# Side-chain swaps in a minibinder for a Rieske domain-containing protein

The starting design is a 92-residue minibinder modelled against a Rieske domain-containing protein from Leadbetterella byssophila. All structures and binding effects here are inferred by computation, not observed in experiments.

Target sequence: MKKALIPLLALFLLSCEEGTLPDPSPGNPDALNLSLDLDHSEYSKLRTVGQSHLLVKEKIIVARIEGNNFKAVSGYCPSDGITPITYNSSNKTFSCSKDNITYDLDGKAKSGGNHLTAYKAWFVVNNSNGIVRIAEN

Starting binder: QSAPGMTAERDGDTLTLNGVDFKKPAGKGQLIITKEFNDFEDTDYYRIDATYADGEPATKYASDADDLRKVLREISDVSAADVDAIVALVLQ

Predicted complex (target, then binder):
Amino acid sequence: MKKALIPLLALFLLSCEEGTLPDPSPGNPDALNLSLDLDHSEYSKLRTVGQSHLLVKEKIIVARIEGNNFKAVSGYCPSDGITPITYNSSNKTFSCSKDNITYDLDGKAKSGGNHLTAYKAWFVVNNSNGIVRIAEN
Amino acid sequence: QSAPGMTAERDGDTLTLNGVDFKKPAGKGQLIITKEFNDFEDTDYYRIDATYADGEPATKYASDADDLRKVLREISDVSAADVDAIVALVLQ
């Protein structure tokens, strides 16, 4: 019975975290750790290859490149911090319309200028739902 | 083959099931089950694309065979024996 009580307490703690992914590794507890549930209507654009979603609070743009391959970079132009970066599915690039700069999928400027910050973005399955995880490189 | 009225057709990593009895909305529809690879997790998973009887699409996922069985039992009235047969075909 005491063993059952201890697992039950741990189960309650796990239940409080049900539907969320684990916290970042112990070596970087403040690391960015986002989980975007693709069944959530807010992220509905990411259900379609070639579409993107702007995380306004986090200032990150996430694009679905092909299949379940995702890329994430800074969501706003480095020059002003307020003009949104857009994803161009036809040539698989990001761009800043303010500065007329095109970036590759890793945020590297193609023609000089400042680079975007790139993030890790990957797909996982959780309770039959597709989740996009986003973390710092 | 699965149960009468349901057919299975395999093309590589994709299994197409026609005549699937869905629960909600009730009626015949299609399932397409695709084995995909997650480079980051270095594991396979399964994409399950449903077209329900009313034509509405949905996508679900399964991380392994047990999850695939769970999803199939949740969304359809396919028998346990037919679920096992479907999983066996997917895993070939």

The binder meets the target with three strands and a loop. On its third strand, E36 hydrogen-bonds to target N68, and N38 to the backbone of target F123. In the loop, F40 rests against target W122, while E41 hydrogen-bonds to that tryptophan and touches target V124.

On the fourth strand, Y45 hydrogen-bonds to target N68 and lies against target F123 and V125, and R47 sits near the similarly charged target R64. On the fifth, Y61 covers target F123, V125 and G130 and makes a backbone-to-backbone hydrogen bond with target S128.

Each variant carries swaps in the binder and is compared with the working design, the best one up to that point.

## Y45A+A62L

In which direction does Y45A+A62L shift predicted affinity?

Result: Downward; affinity likely drops. No reliable complex emerges, so the new contacts are unknown. Alanine lacks both the hydroxyl that reaches target N68 and the ring that covers target F123 and V125. Leucine also adds bulk where A62 only grazes target V125, so either swap could be responsible.

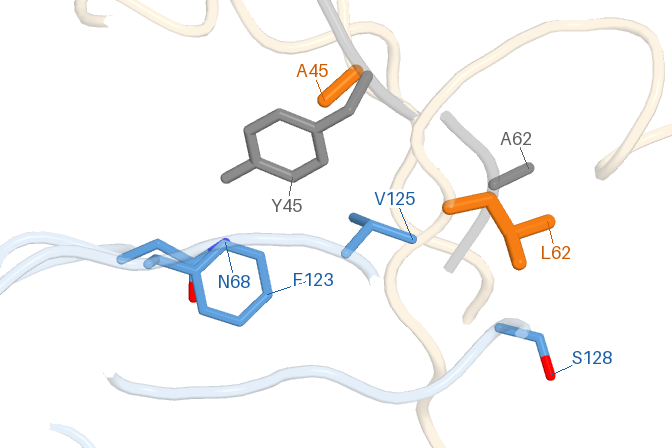
Y45A+A62L on the earlier pose near target N68, F123 and V125, with old side chains gray, new ones orange and target residues blue. Each close-up shows one of several predicted models, with close polar atoms joined by dashes; the text counts only contacts that most of the models share.

## F40M+E41D+Y61K

What is the verdict on F40M+E41D+Y61K?

Result: Predicted to be detrimental, with no dependable pose. Methionine replaces the flat ring against target W122, aspartate shortens the reach toward target W122 and V124, and lysine brings charge to the nonpolar target F123 and V125. Their effects cannot be separated.

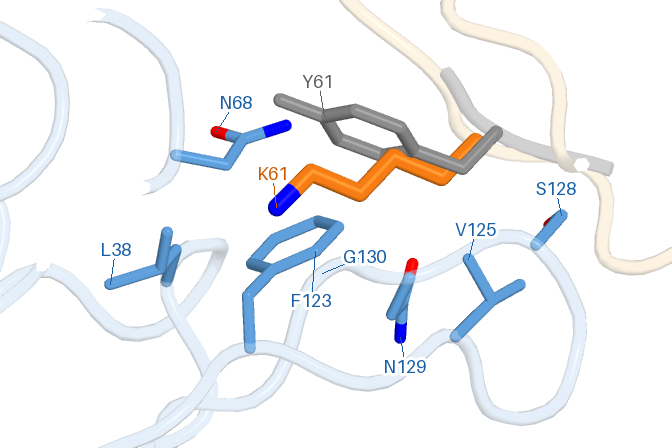
Y61K on the earlier pose, near target F123, V125 and S128.

## F40P

Is F40P an improvement over the working design?

Result: No, it is a predicted step backward, and the binder's placement becomes uncertain. Proline removes the aromatic ring resting on target W122 and restricts the loop's backbone. The cost may come from lost packing, an altered loop shape or both.

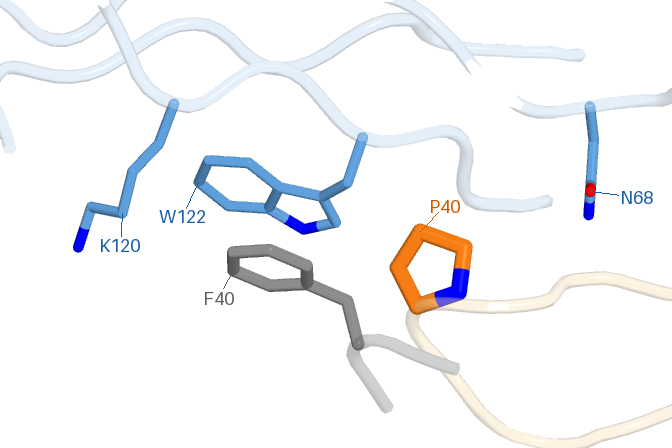
F40P with target N68, K120 and W122.

## E41R+Y45H+A62G

Does E41R+Y45H+A62G impair binding?

Result: Yes, modelled binding is impaired, and no pose is convincing. Arginine reverses the charge beside target W122, histidine offers target F123 and V125 a smaller, more polar ring, and glycine may loosen the fifth strand. Any of these could contribute.

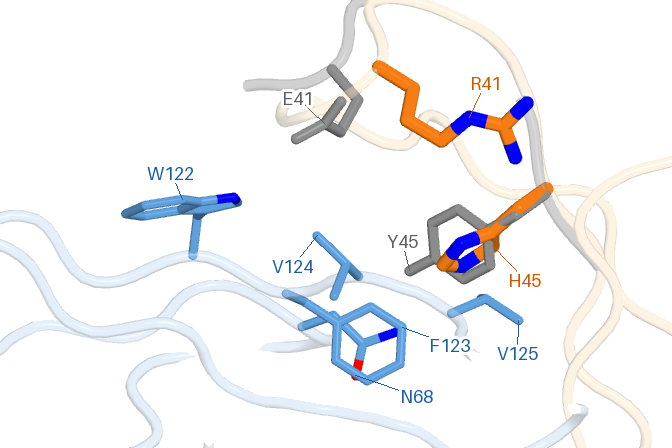
E41R+Y45H on the earlier pose, near target N68, W122, F123 and V125.

## E36P

Is there any binding penalty from E36P?

Result: None; it is a predicted bonus, and E36P enters the working design. Proline gives up the hydrogen bond to target N68 and makes no lasting contact itself, but the binder shifts. Binder R47 now hydrogen-bonds to the backbone of the target's own R47, and binder K60 gains a salt bridge to target D39 and a hydrogen bond to target N129.

Meanwhile, binder N38, F40 and E41 lose their respective contacts with target F123, W122 and V124, though E41 still bonds to W122. The gain may reflect this rearrangement as a whole.

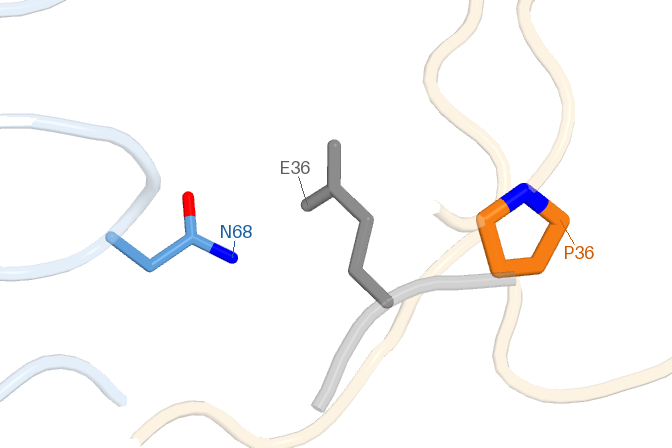
E36P with target N68.

## P36L+R47Q

What happens to binding with P36L+R47Q?

Result: It is predicted to improve, and both swaps carry forward. L36 only brushes target N68. Q47 trades arginine's backbone bond for a hydrogen bond to target N68 and removes the positive charge near target R64.

The pose moves again, restoring the N38, F40 and E41 contacts. Binder K60 lets go of target D39 and N129, and binder Y61 loses a hydrogen bond to target R64. Relief of charge repulsion is a plausible benefit, but neither swap is tested alone.

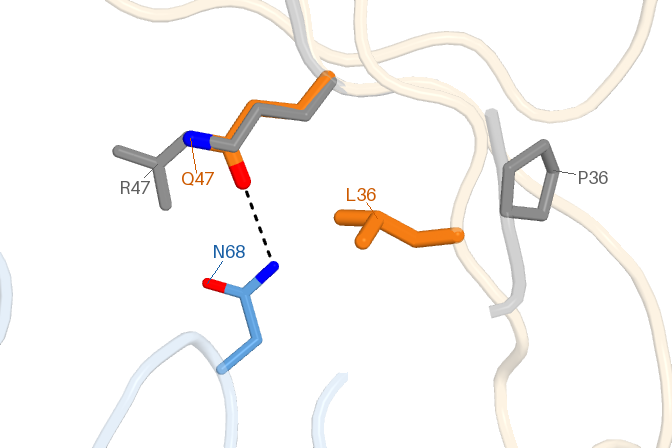
P36L+R47Q beside target N68, with the old binder laid onto the new pose.

## E41R

Which way does E41R move predicted affinity?

Result: Sharply downward, leaving no trustworthy pose. Glutamate can accept a hydrogen bond from the ring NH of target W122 while touching target V124. Arginine's side chain is a donor and cannot fill that role, which may explain why this swap alone costs so much.

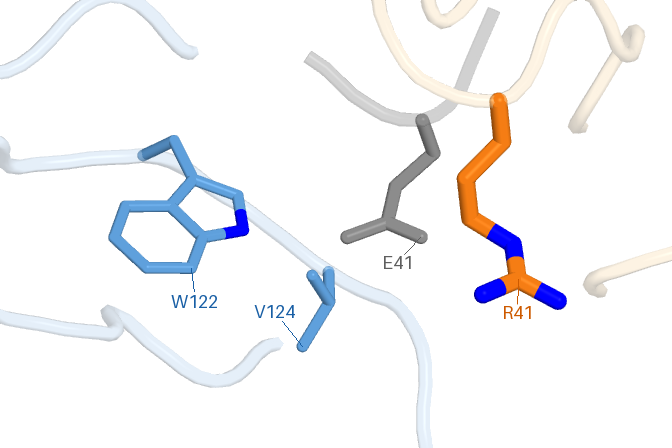
E41R on the earlier pose, beside target W122 and V124.

## N38A+E41S+Y45R

What is the verdict on N38A+E41S+Y45R?

Result: Strongly detrimental in the prediction, with the complex unresolved. Alanine cannot make N38's side-chain bond to the backbone of target F123, and serine may be too short to span target W122 and V124. Arginine puts a flexible, charged group where a ring covers target F123 and V125. The loss may be shared among them.

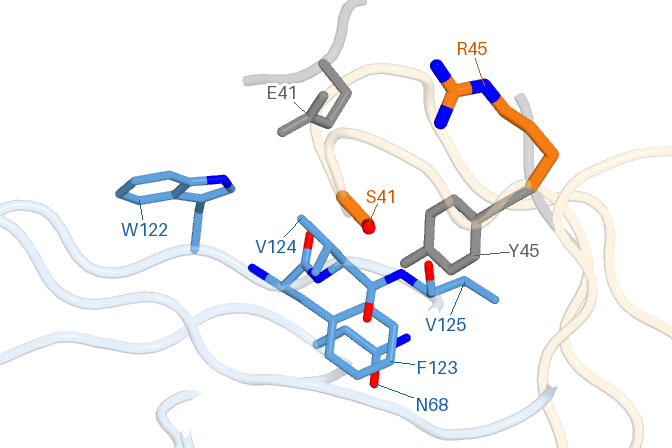
E41S+Y45R on the earlier pose, near target N68, W122, F123 and V124.

## N38E+F40D+E41D

Does N38E+F40D+E41D improve on the working design?

Result: No, it is a large predicted step backward, without a credible pose. Glutamate lacks the amide donor that N38 can offer the backbone of target F123. The aspartates remove the ring against target W122 and shorten the side chain reaching target V124. Clustered negative charges probably suit this greasy surface poorly.

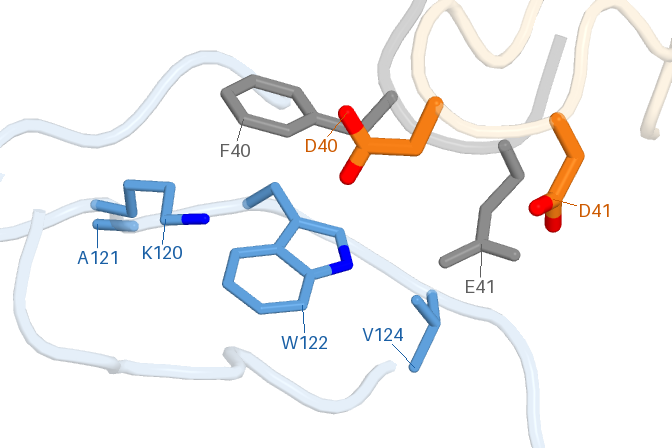
F40D+E41D on the earlier pose, near target K120, W122 and V124.

## E41T+Y45H+V71I

Does E41T+Y45H+V71I weaken binding?

Result: Yes, predicted binding suffers heavily, and the binder finds no clear placement. Threonine may fall short of target W122, and histidine may not bridge target N68 and F123 as tyrosine does. V71, in the binder's first helix, only skims target S128, so isoleucine seems a less likely cause, though it cannot be excluded.

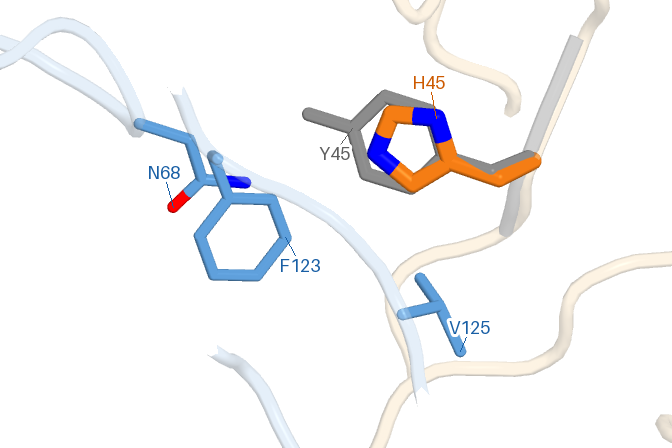
Y45H on the earlier pose, near target N68, F123 and V125.

## Y61F+A62L

Does Y61F+A62L carry a binding penalty?

Result: Yes, a large predicted penalty, with no reliable pose. Y61 lies across target F123, V125 and the S128 to G130 stretch. Phenylalanine keeps the ring and drops only the hydroxyl, while leucine could crowd target V125. A62L appears in both this variant and an earlier weaker one, but never alone, so the hydroxyl's importance stays open.

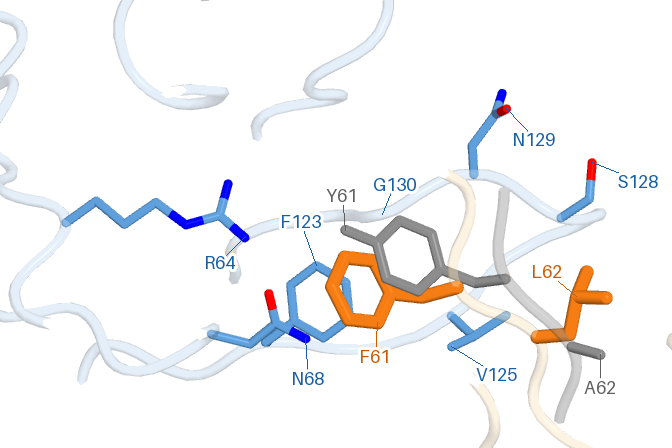
Y61F+A62L on the earlier pose, near target F123, V125 and S128.

## L15I+D21E+E41Y

What becomes of binding with L15I+D21E+E41Y?

Result: It improves in the model, and all three swaps join the working design. Y41 keeps the hydrogen bond to target W122 and the contact with target V124, and adds packing against the tryptophan itself. Position 41 therefore seems not to need a negative charge.

Positions 15 and 21, on the second strand, make no persistent target contact before or after. Tyrosine is the likeliest source of the gain, although no variant isolates it.

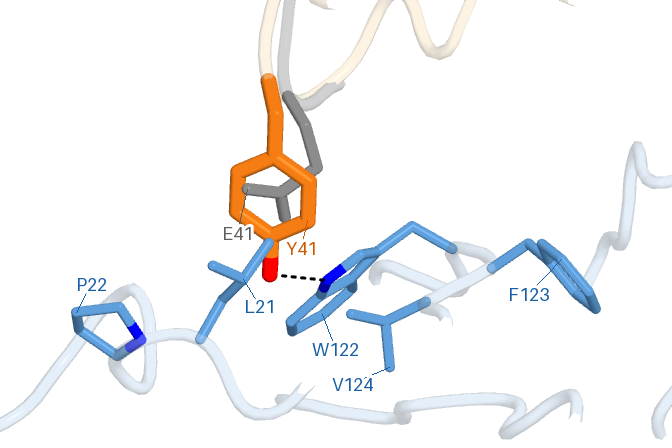
E41Y near target W122, F123 and V124, with the old binder laid onto the new pose.

## Y61T

In which direction does Y61T shift predicted affinity?

Result: Steeply downward, and the pose becomes doubtful. Threonine suits a strand and could in principle keep the backbone bond to target S128, but it is too small to cover target F123, V125 and G130. This single swap suggests that the large side chain matters.

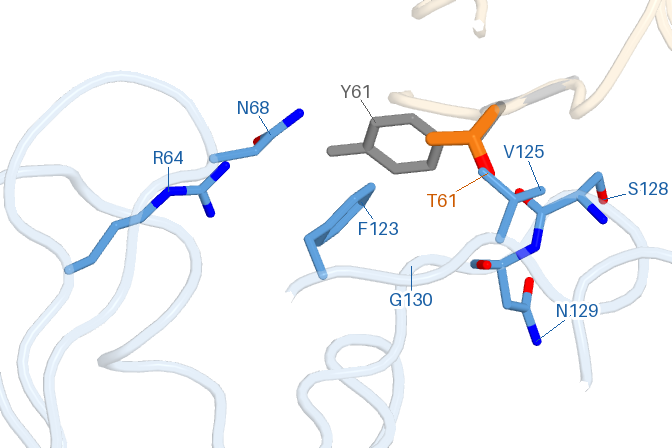
Y61T on the earlier pose, near target F123, V125, S128 and G130.

## D64N+S76A

What is the verdict on D64N+S76A?

Result: Predicted to be beneficial, so both swaps are kept. They remove a negative charge and a hydroxyl from binder loops, at positions with no sustained target contact before or after. Binder S63 also stops touching target V125. The contacts do not explain the gain.

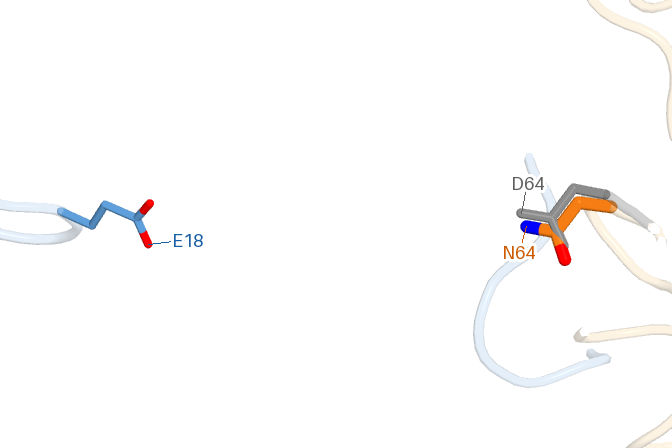
D64N with target E18.

## F40D+Y45F

Is F40D+Y45F an improvement over the working design?

Result: No, it is a major predicted setback, with no settled pose. F40 by now rests on both target K120 and W122. Aspartate might pair with the lysine, but it gives up the ring. Phenylalanine at 45 could still cover target F123, yet cannot hydrogen-bond to target N68. Either loss could matter.

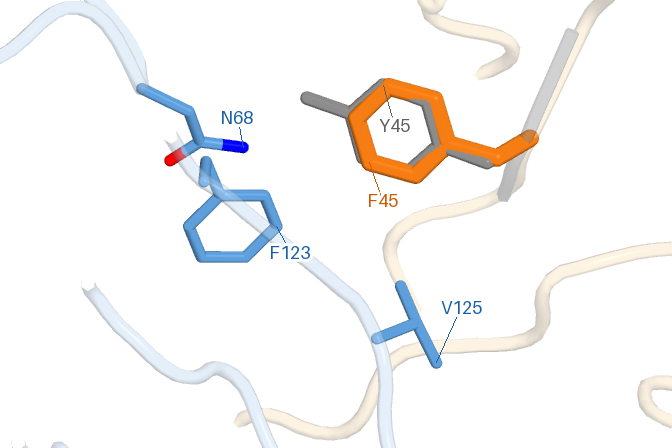
Y45F on the earlier pose, near target N68, F123 and V125.

## L36V+Y45P

Does L36V+Y45P impair binding?

Result: Yes, modelled binding is badly impaired, and no dependable complex forms. Valine shortens a side chain that hardly meets target N68. Proline removes tyrosine's contacts with target N68 and F123 and may distort the fourth strand, making it the likelier, though unproven, cause.

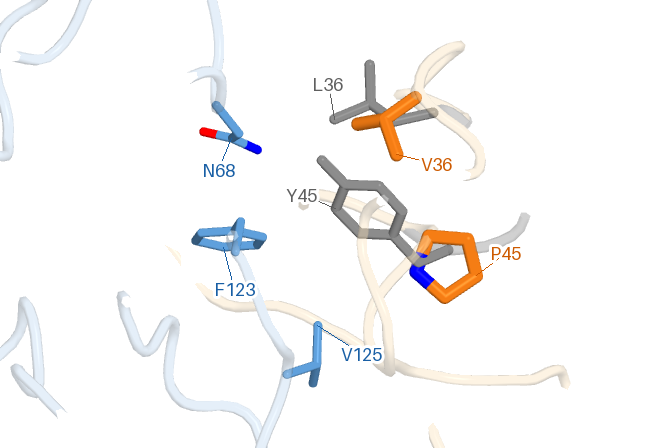
L36V+Y45P on the earlier pose, near target N68, F123 and V125.

## K60R+Y61H

Is there any binding penalty from K60R+Y61H?

Result: Yes, a heavy predicted one, with the pose uncertain. Arginine keeps the charge of K60, which only grazes target S128. Histidine shrinks the ring spread over target F123, V125 and the neighbouring loop and makes it more polar. That seems the larger disturbance, but the swaps are not separated.

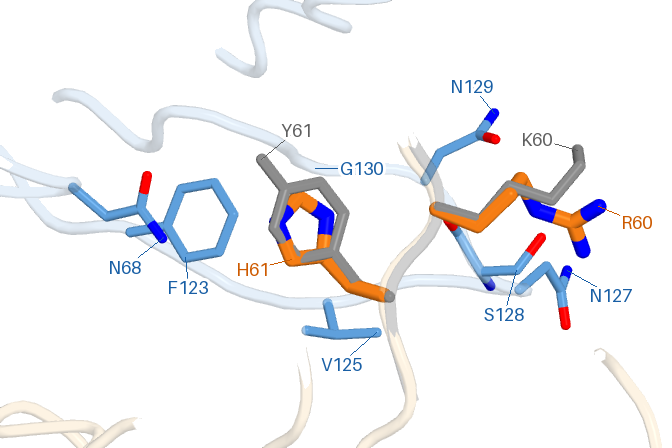
K60R+Y61H on the earlier pose, near target F123, V125, S128 and N129.

## The best design and what the target favors

The best design overall carries L15I+D21E+E36L+E41Y+R47Q+D64N+S76A. Its predicted binding is far better than the start's, and its interface is modelled with confidence.

Final binder: QSAPGMTAERDGDTITLNGVEFKKPAGKGQLIITKLFNDFYDTDYYQIDATYADGEPATKYASNADDLRKVLREIADVSAADVDAIVALVLQ

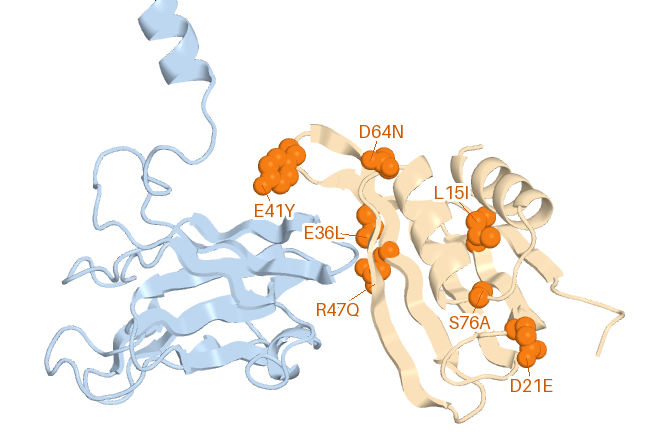
The whole final complex, with the target pale blue, the binder pale orange and side chains that differ from the start as orange spheres.

The predictions favor aromatic side chains over the target's W122 to V125 strand. Binder F40 rests on target K120 and W122, while Y41 contacts target W122 and V124 and hydrogen-bonds to the tryptophan. Y45 covers target F123 and bonds to target N68. Y61 spans target F123, V125 and the following loop, with its backbone bonded to target S128.

Neutral amides supply further hydrogen bonds: binder N38 to the backbone of target F123, and Q47 to target N68 without placing positive charge near target R64. Position 36 appears not to need a hydrogen bond of its own.

The clearest swaps to avoid are proline at 40, arginine at 41 and threonine at 61, each of which lowers predicted binding alone. Every variant altering N38, Y45 or A62 also fares worse, though always alongside other swaps. Overall, the predictions favor keeping broad rings on the target's nonpolar strand, with well-placed hydrogen bonds around them.